# Mutating an antibody against ribosomal protein L14e

The target is 50S ribosomal protein L14e: MMDVGRVCTKIAGRDAGKKCVITEIIDDKYVMVDGECRARRVNINHLEPLDLVLKVNKSMSKEDIISAMKEAGLKLKERKRNQKELKQNKK

The starting antibody Fv is: VH: EVQLVESGPALVKPTQTLTLTCSFSGFSLSKPFIIVSWIRQPPGKALEWLALIYFLSSQDYITYSSSLKTRLTISKDTSKSQVVLTMTNMDPVDTATYYCAREDAKGGLRGTGLDLWGRGTLVTVSS VL: QPVLTQPPSASGTPGQRVTISCSGSSSSIEGLFISWYQQVPGTAPKLLIYGNNKRASGVPDRFSGSKSATSASLAISGLQSEDEADYYCAADDNRGQINWVFGGGTKLTVL

Computed backbone of the complex, before any changes:
């Protein structure tokens, strides 16, 4: 079910595997999402809905959406560091 | 013990501004997704939601009833454990019992309801 | 904003099952979360049902809730005299900014 506040996993595109939340229903094909990904319009076929609905909507900042996801117990994926960054930090 | 208590004047004259205070004990307004609402009920009539306020991590969020938004202001004082509602230009039709109520959206979940209510305070608007 | 419509009254005799409806007269309630409140005359409302069908702490099993795309129902089985009260449905509307909408209330009489 695609509801405002529904937690989803993106299954396609650059952000595949990341968790996001539906912030607005546009129509029966498209929704707005935010979370680990950029705030953007997404085709519902590129989302796998989870059994979790948060008190999150389009009026909230990304910072607060991320905070709500973490408070609900979601473990958000971090961007992998490239090899150059890792070498610099070890020194 | 977790509780809310409404306070304010019992009698207000028409055109005056009403200020109501909701005082809490047993929980904090700085905890995310603790949502406090004001609801009123004219004698013998239905409940009417007025406004709400809550904090997440970066800012407070406030919503007002669309029909009354030009007359309402809601604010909070976390250090005093209080939420304050101000309603301008009072009229006899605004006579009602005013309640504050809490929703604890545990972990940010939808569908948690107003689980804690104050006992209400009757405000009569009369000359 | 949805308008939630309830019958103004309902009645039953002790031991019967009574249902109270709550419908979106001008729009679907699909995607909304419905809660139910009991108000004994002279007292503050008390949460009975949240999340469409979940009982609040301390609420007897004889109270239950359900929801479809267009309506919600509160059912009271094994009706008792102390169930005589006003009952309100309310919607947690999250689509714009967060707000609450209450139904008009149903006065339940136990005969």
């Amino acid at each position: 079910m695609m509801d405002v506040g529904r937690v989803c996993t993106k299954i396609a595109g650059r952000d595949a595997g990341k968790k996001c939340v539906i912030t607005e229903i546009i129509d029966d094909k498209y929704v707005m999402v935010d979370g680990e990904c950029r705030a953007r319009r997404v085709n519902i076929n590129h989302l796998e809905p989870l059994d979790l609905v948060l008190k999150v909507n389009k009026s909230m900042s990304k910072e607060d959406i991320i905070s709500a996801m973490k408070e609900a117990g979601l473990k958000l994926k971090e961007r992998k560091r490239n090899q150059k960054e890792l070498k610099q930090n070890k020194k | 013990e977790v509780q809310l208590v409404e306070s304010g004047p019992a009698l207000v004259k028409p055109t005056q501004t009403l200020t109501l205070t909701c005082s809490f004990s047993g929980f904090s307004l700085s905890k995310p997704f603790i949502i406090v609402s004001w609801i009123r009920q004219p004698p013998g009539k239905a409940l009417e939601w007025l406004a709400l306020i809550y904090f997440l991590s970066s800012q407070d969020y406030i919503t007002y009833s669309s029909s009354l938004k030009t007359r309402l202001t809601i604010s909070k004082d976390t250090s005093k454990s209080q939420v304050v509602l101000t309603m301008t230009n009072m009229d006899p039709v605004d006579t009602a019992t005013y309640y504050c109520a809490r929703e604890d959206a545990k972990g940010g979940l939808r569908g948690t309801g107003l689980d804690l209510w104050g006992r209400g305070t009757l405000v009569t608007v009369s000359s | 904003q949805p308008v939630l419509t309830q019958p103004p009254s309902a009645s039953g005799t002790p031991g019967q099952r009574v249902t109270i409806s709550c419908s979106g007269s001008s729009s679907s309630i699909e995607g909304l979360f419905i809660s139910w409140y009991q108000q004994v005359p002279g007292t503050a409302p008390k949460l009975l049902i949240y999340g469409n069908n979940k009982r609040a702490s301390g609420v007897p099993d004889r109270f239950s809730g359900s929801k479809s795309a267009t309506s919600a129902s509160l059912a009271i089985s094994g009706l008792q005299s102390e169930d005589e009260a006003d009952y309100y449905c309310a919607a947690d509307d999250n689509r714009g900014q967060i707000n609450w909408v209450f139904g008009g209330g149903t006065k339940l009489t136990v005969l």

The site spans the target's N-terminus, a strand (Leu52 to Leu54), a loop (Lys55 to Ser61) and a helix (Glu63 to Ala72). Numbering is sequential along each chain. All structures and binding outcomes here are computed predictions, not measurements. Each step mutates the parent, the best design so far.

## Heavy-chain glycine 107 to phenylalanine, light-chain asparagine 94 to tyrosine

Gly107 grazes the target's strand and helix, while Asn94 hydrogen-bonds to target Val56 and Asn57. What happens when both become aromatic?

Predicted affinity falls sharply. Phe107 gains no firm contact, and Tyr94 trades the hydrogen bonds for packing against target Asp3. Either mutation could be responsible.

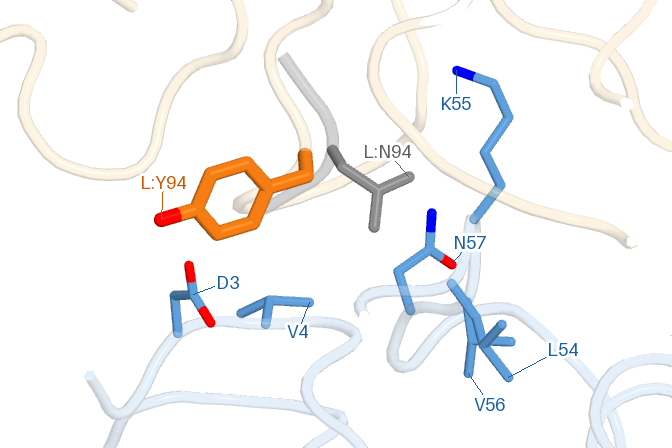
Light-chain asparagine 94 (gray) to tyrosine (orange), with target residues including Asp3, Val56 and Asn57 in blue. The close-ups each come from a single predicted structure, whose polar contacts are dashed; the description keeps to bonds found in a majority of the models.

## Light-chain phenylalanine 33 to asparagine

This CDR-L1 ring rests on target Val53. How does a small amide compare?

The design ranks worse. Asn33 makes no lasting target contact, probably lacking the reach and nonpolar surface to cover the valine.

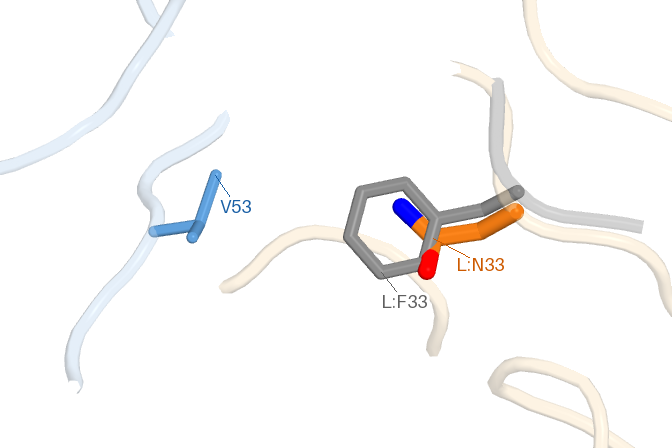
Light-chain phenylalanine 33 to asparagine, beside target Val53.

## Heavy-chain phenylalanine 33 to tyrosine

In CDR-H1, Phe33 lies against target Lys55 and Ala68. What does adding a hydroxyl do?

It lowers predicted affinity. Tyr33 keeps both contacts and hydrogen-bonds to the Lys55 backbone, although heavy-chain Ser58 leaves target Glu63. These contacts do not readily explain the decline.

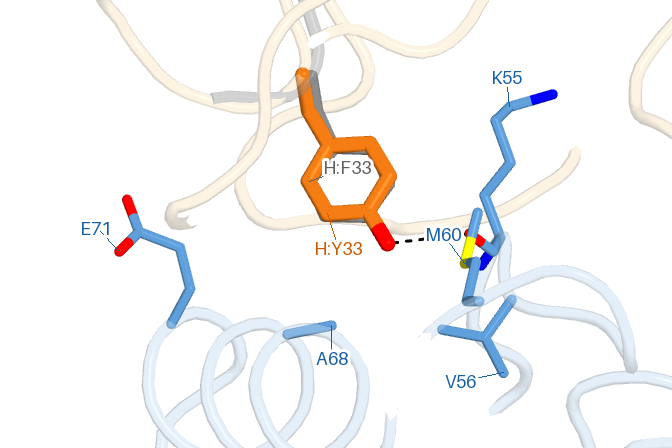
Heavy-chain phenylalanine 33 to tyrosine, near target Lys55 and Ala68.

## Light-chain phenylalanine 33 to leucine

Can another hydrophobic side chain replace the ring on target Val53?

This version also ranks worse. Leu33 loses the contact just as asparagine did, suggesting that the ring's size and shape matter beyond hydrophobicity.

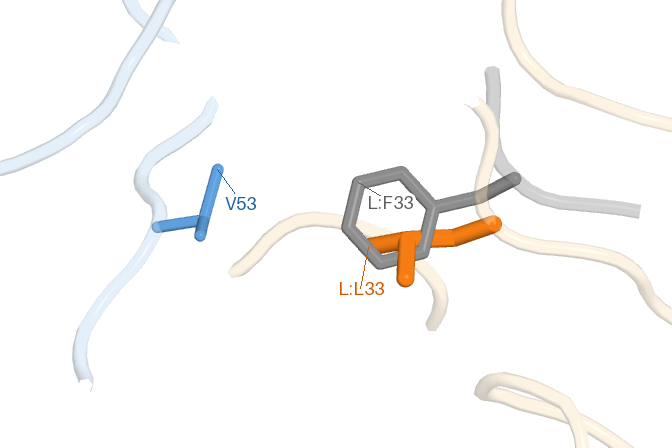
Light-chain phenylalanine 33 to leucine, beside target Val53.

## Heavy-chain leucine 56 to arginine and leucine 109 to isoleucine

Leu56 in CDR-H2 touches target Met60 and Asp64; Leu109 in CDR-H3 touches target Leu52. How do a new charge and altered branching fare?

Predicted affinity falls steeply. Both positions keep their partners, and Arg56 adds a salt bridge to Asp64. However, heavy-chain Tyr54 leaves Met60 and heavy-chain Tyr61 loses a hydrogen bond. Arginine may crowd its neighbors, though neither mutation is isolated.

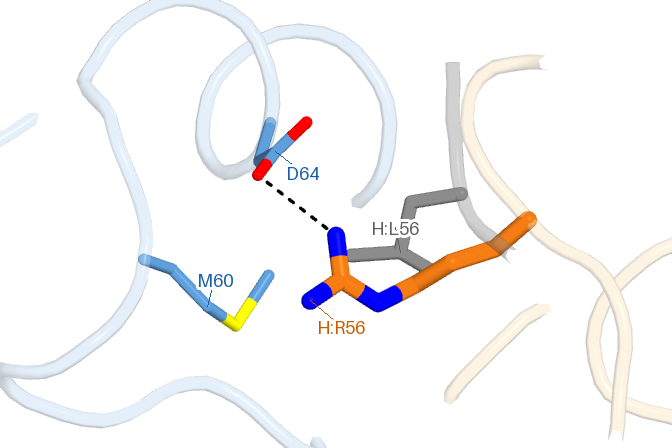
Heavy-chain leucine 56 to arginine, with target Met60 and Asp64.

## Light-chain asparagine 94 to leucine

Asn94 in CDR-L3 hydrogen-bonds to target Val56 and Asn57. What follows from a nonpolar side chain of similar size?

Predicted affinity rises, and this becomes the parent. Leu94 packs against target Val4 and Lys55 while retaining the backbone bond to Asn57, and light-chain Arg95 pairs with target Asp3. Burying nonpolar surface probably outweighs the lost side-chain bonds.

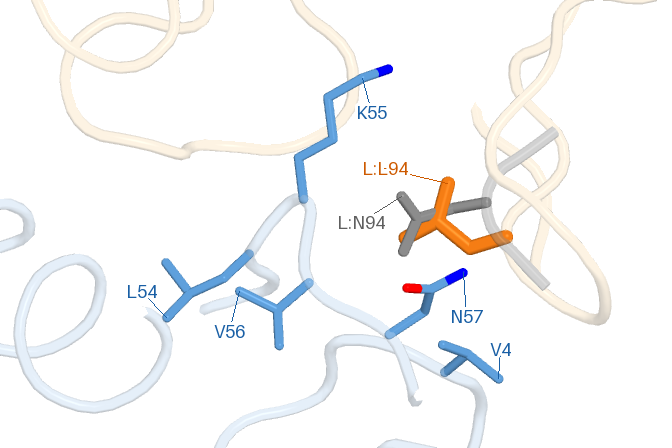
Light-chain asparagine 94 to leucine, near target Val4, Lys55 and Asn57.

## Light-chain glycine 96 to serine and isoleucine 98 to arginine

Gly96 hydrogen-bonds through its backbone to target Asn57, which Ile98 also touches. How does a more polar pair do?

The design ranks far worse. Ser96 loses that bond, as does light-chain Leu94, and Arg98 brings positive charge close to target Lys55. Repulsion, a distorted loop or both could be the cause.

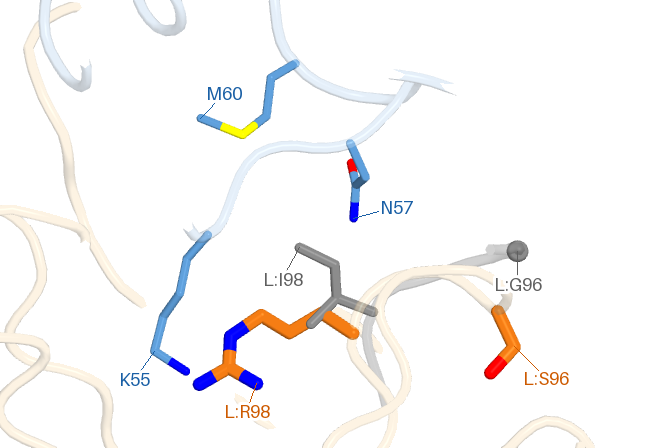
Light-chain glycine 96 to serine and isoleucine 98 to arginine, near target Lys55 and Asn57.

## Heavy-chain isoleucine 35 to valine

Ile35 in CDR-H1 contacts target Lys55. Does one carbon fewer matter?

The design ranks better and is carried forward. Val35 keeps the contact, while heavy-chain Tyr54 now packs on Lys55 and hydrogen-bonds to its backbone. Heavy-chain Phe33 shifts from Lys55 toward target Glu71. The smaller residue may give these rings room to settle.

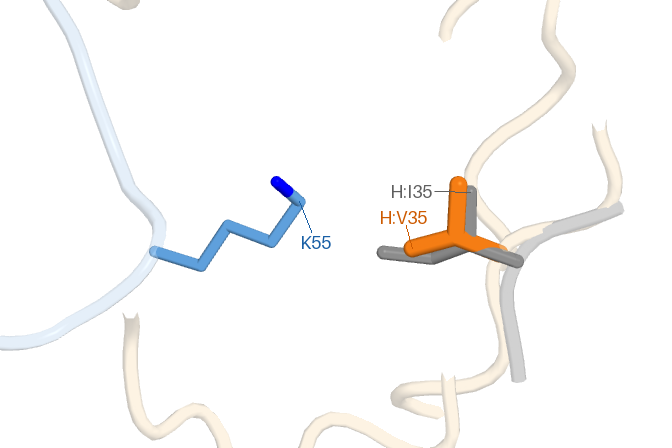
Heavy-chain isoleucine 35 to valine, beside target Lys55.

## Heavy-chain leucine 56 to phenylalanine

Leu56 still rests on target Met60 and Asp64. How does a ring fit here?

There is a large fall in predicted affinity. Phe56 reaches further, to target Ser67 and Ala68, but heavy-chain Tyr54 loses Met60 and its bond to the Lys55 backbone. As with arginine, extra bulk seems to displace this neighbor.

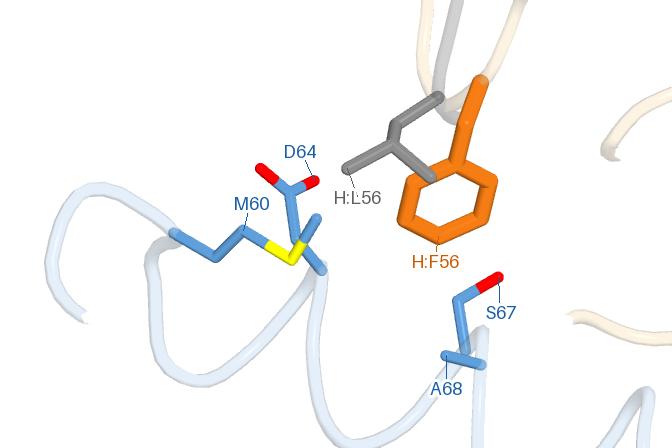
Heavy-chain leucine 56 to phenylalanine, with target Met60, Asp64, Ser67 and Ala68.

## Heavy-chain tyrosine 54 to glutamine, light-chain leucine 94 to histidine

Tyr54 engages target Lys55 and Met60, and Leu94 now contacts target Val4 and Lys55 through Asn57. What do polar replacements bring?

They rank much worse. Gln54 only brushes Lys55, and His94 contacts target Asp3 instead, forming a hydrogen bond. Lost packing around the target loop is the likely cost, but the two effects cannot be separated.

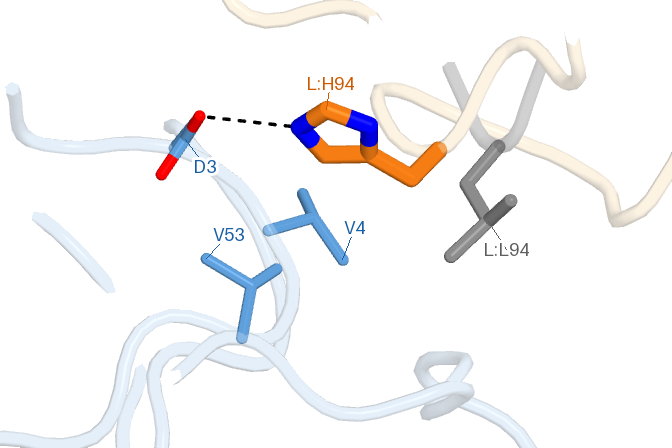
Light-chain leucine 94 to histidine near target Asp3, Val4 and Val53, with the old binder overlaid on the new pose.

## Heavy-chain leucine 56 to alanine and serine 57 to arginine

Leu56 touches target Met60 and Asp64, while Ser57 hydrogen-bonds to Asp64 and target Ser67. What if one shrinks and the other grows?

Predicted affinity holds about level, so the parent stays. Ala56 gives up Met60; Arg57 keeps the hydrogen bonds and forms a salt bridge with target Glu71. Loss and gain may cancel.

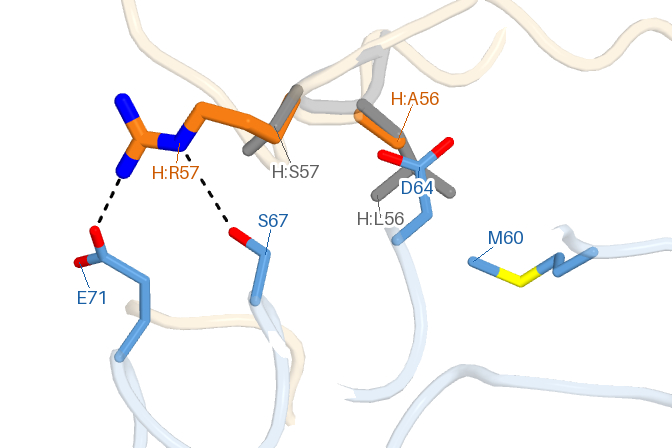
Heavy-chain leucine 56 to alanine and serine 57 to arginine, with target Met60, Asp64, Ser67 and Glu71.

## Heavy-chain serine 57 to proline and glutamine 59 to lysine

Ser57 bonds to target Asp64 and Ser67, whereas Gln59 merely skims target Ser61 and Asp64. How does this CDR-H2 pair fare?

Predicted affinity rises, and both mutations enter the parent. Pro57 exchanges the hydrogen bonds for packing on Ser67, and Lys59 hardly contacts Asp64. Proline may stiffen the loop and lysine may complement the acidic helix, but neither is tested alone.

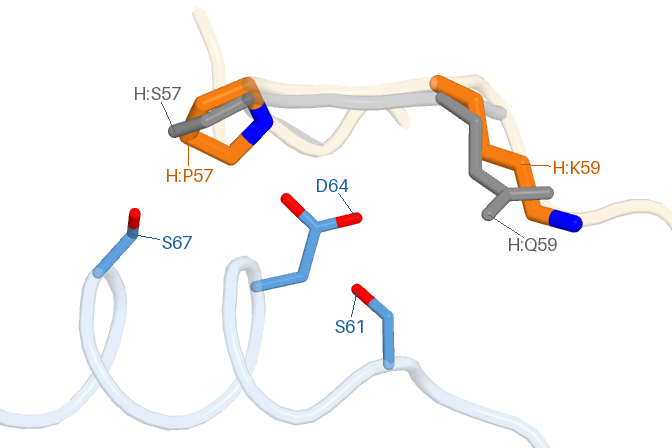
Heavy-chain serine 57 to proline and glutamine 59 to lysine, near target Ser61, Asp64 and Ser67.

## Heavy-chain serine 58 to threonine

Ser58 holds target Asp64 through backbone and side-chain hydrogen bonds. What does an extra methyl contribute?

The ranking is essentially unchanged, and serine stays. Thr58 preserves the bonds and adds packing on target Glu63 and Asp64, apparently worth little on this polar surface.

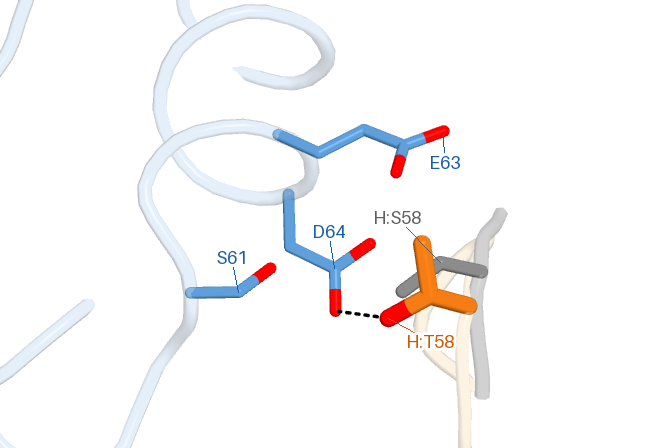
Heavy-chain serine 58 to threonine, near target Ser61, Glu63 and Asp64.

## Light-chain arginine 95 to tyrosine

Arg95 forms a salt bridge with target Asp3. How much depends on it?

Predicted affinity scarcely moves, and the parent is retained. Tyr95 has no stable target contact. The bridge may be dispensable, or new contacts elsewhere may compensate.

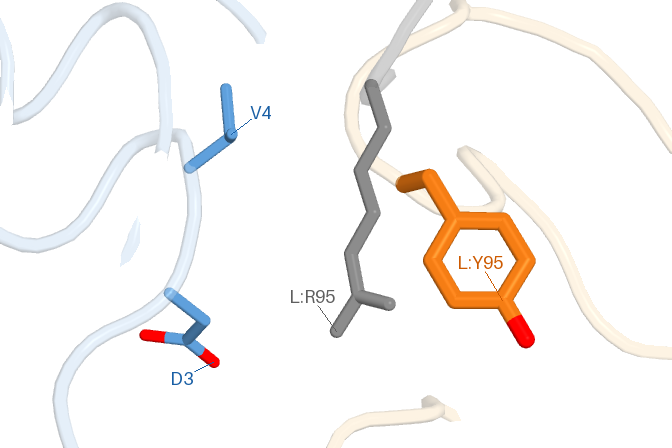
Light-chain arginine 95 to tyrosine, near target Asp3 and Val4.

## Light-chain glycine 31 to alanine

Gly31 in CDR-L1 lightly touches target Met1 and Asp3. Does a methyl make a difference?

The design ranks about the same, so glycine remains. Ala31 packs on both residues, but this small contact at the target's terminus probably contributes little.

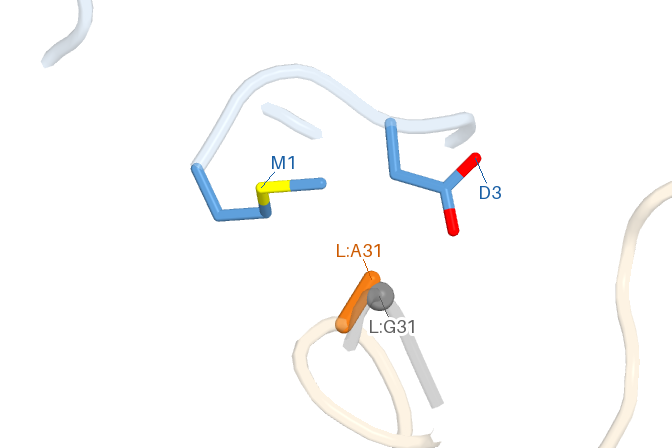
Light-chain glycine 31 to alanine, beside target Met1 and Asp3.

## What the target wants

The best design carries light-chain asparagine 94 to leucine and heavy-chain isoleucine 35 to valine, serine 57 to proline and glutamine 59 to lysine. It ranks far better than the start, with a confidently predicted interface.

Its sequence is: VH: EVQLVESGPALVKPTQTLTLTCSFSGFSLSKPFIVVSWIRQPPGKALEWLALIYFLPSKDYITYSSSLKTRLTISKDTSKSQVVLTMTNMDPVDTATYYCAREDAKGGLRGTGLDLWGRGTLVTVSS VL: QPVLTQPPSASGTPGQRVTISCSGSSSSIEGLFISWYQQVPGTAPKLLIYGNNKRASGVPDRFSGSKSATSASLAISGLQSEDEADYYCAADDLRGQINWVFGGGTKLTVL

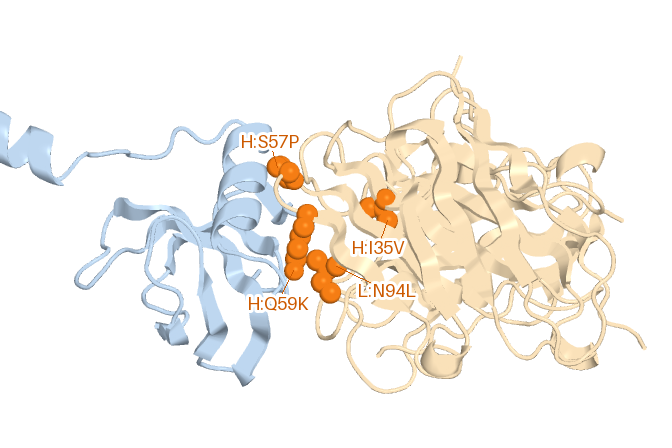
The final complex, with the target pale blue, the binder pale orange and mutated side chains as orange spheres.

The modelled interface centers on target Lys55. Heavy-chain Glu103 and light-chain Asp92 pair with its charge, while heavy-chain Gly108 and Arg110 bond to the target backbone there and along the strand. None of these four was varied. Around the lysine, the predictions favor compact heavy-chain Val35, aromatic heavy-chain Tyr54 and aliphatic light-chain Leu94. They also favor retaining light-chain Gly96 and Ile98 at target Asn57, and phenylalanine at position 33 of both chains.

Along the helix, heavy-chain Ser58 and Tyr61 hydrogen-bond to target Asp64. Here the predictions favor heavy-chain Pro57 with Lys59, nothing bulkier than leucine at 56, and serine or threonine at 58. They argue against losing the ring on target Val53, crowding heavy-chain Tyr54 or placing positive charge beside Lys55. An added contact offers little predicted benefit if it disturbs the packing around it.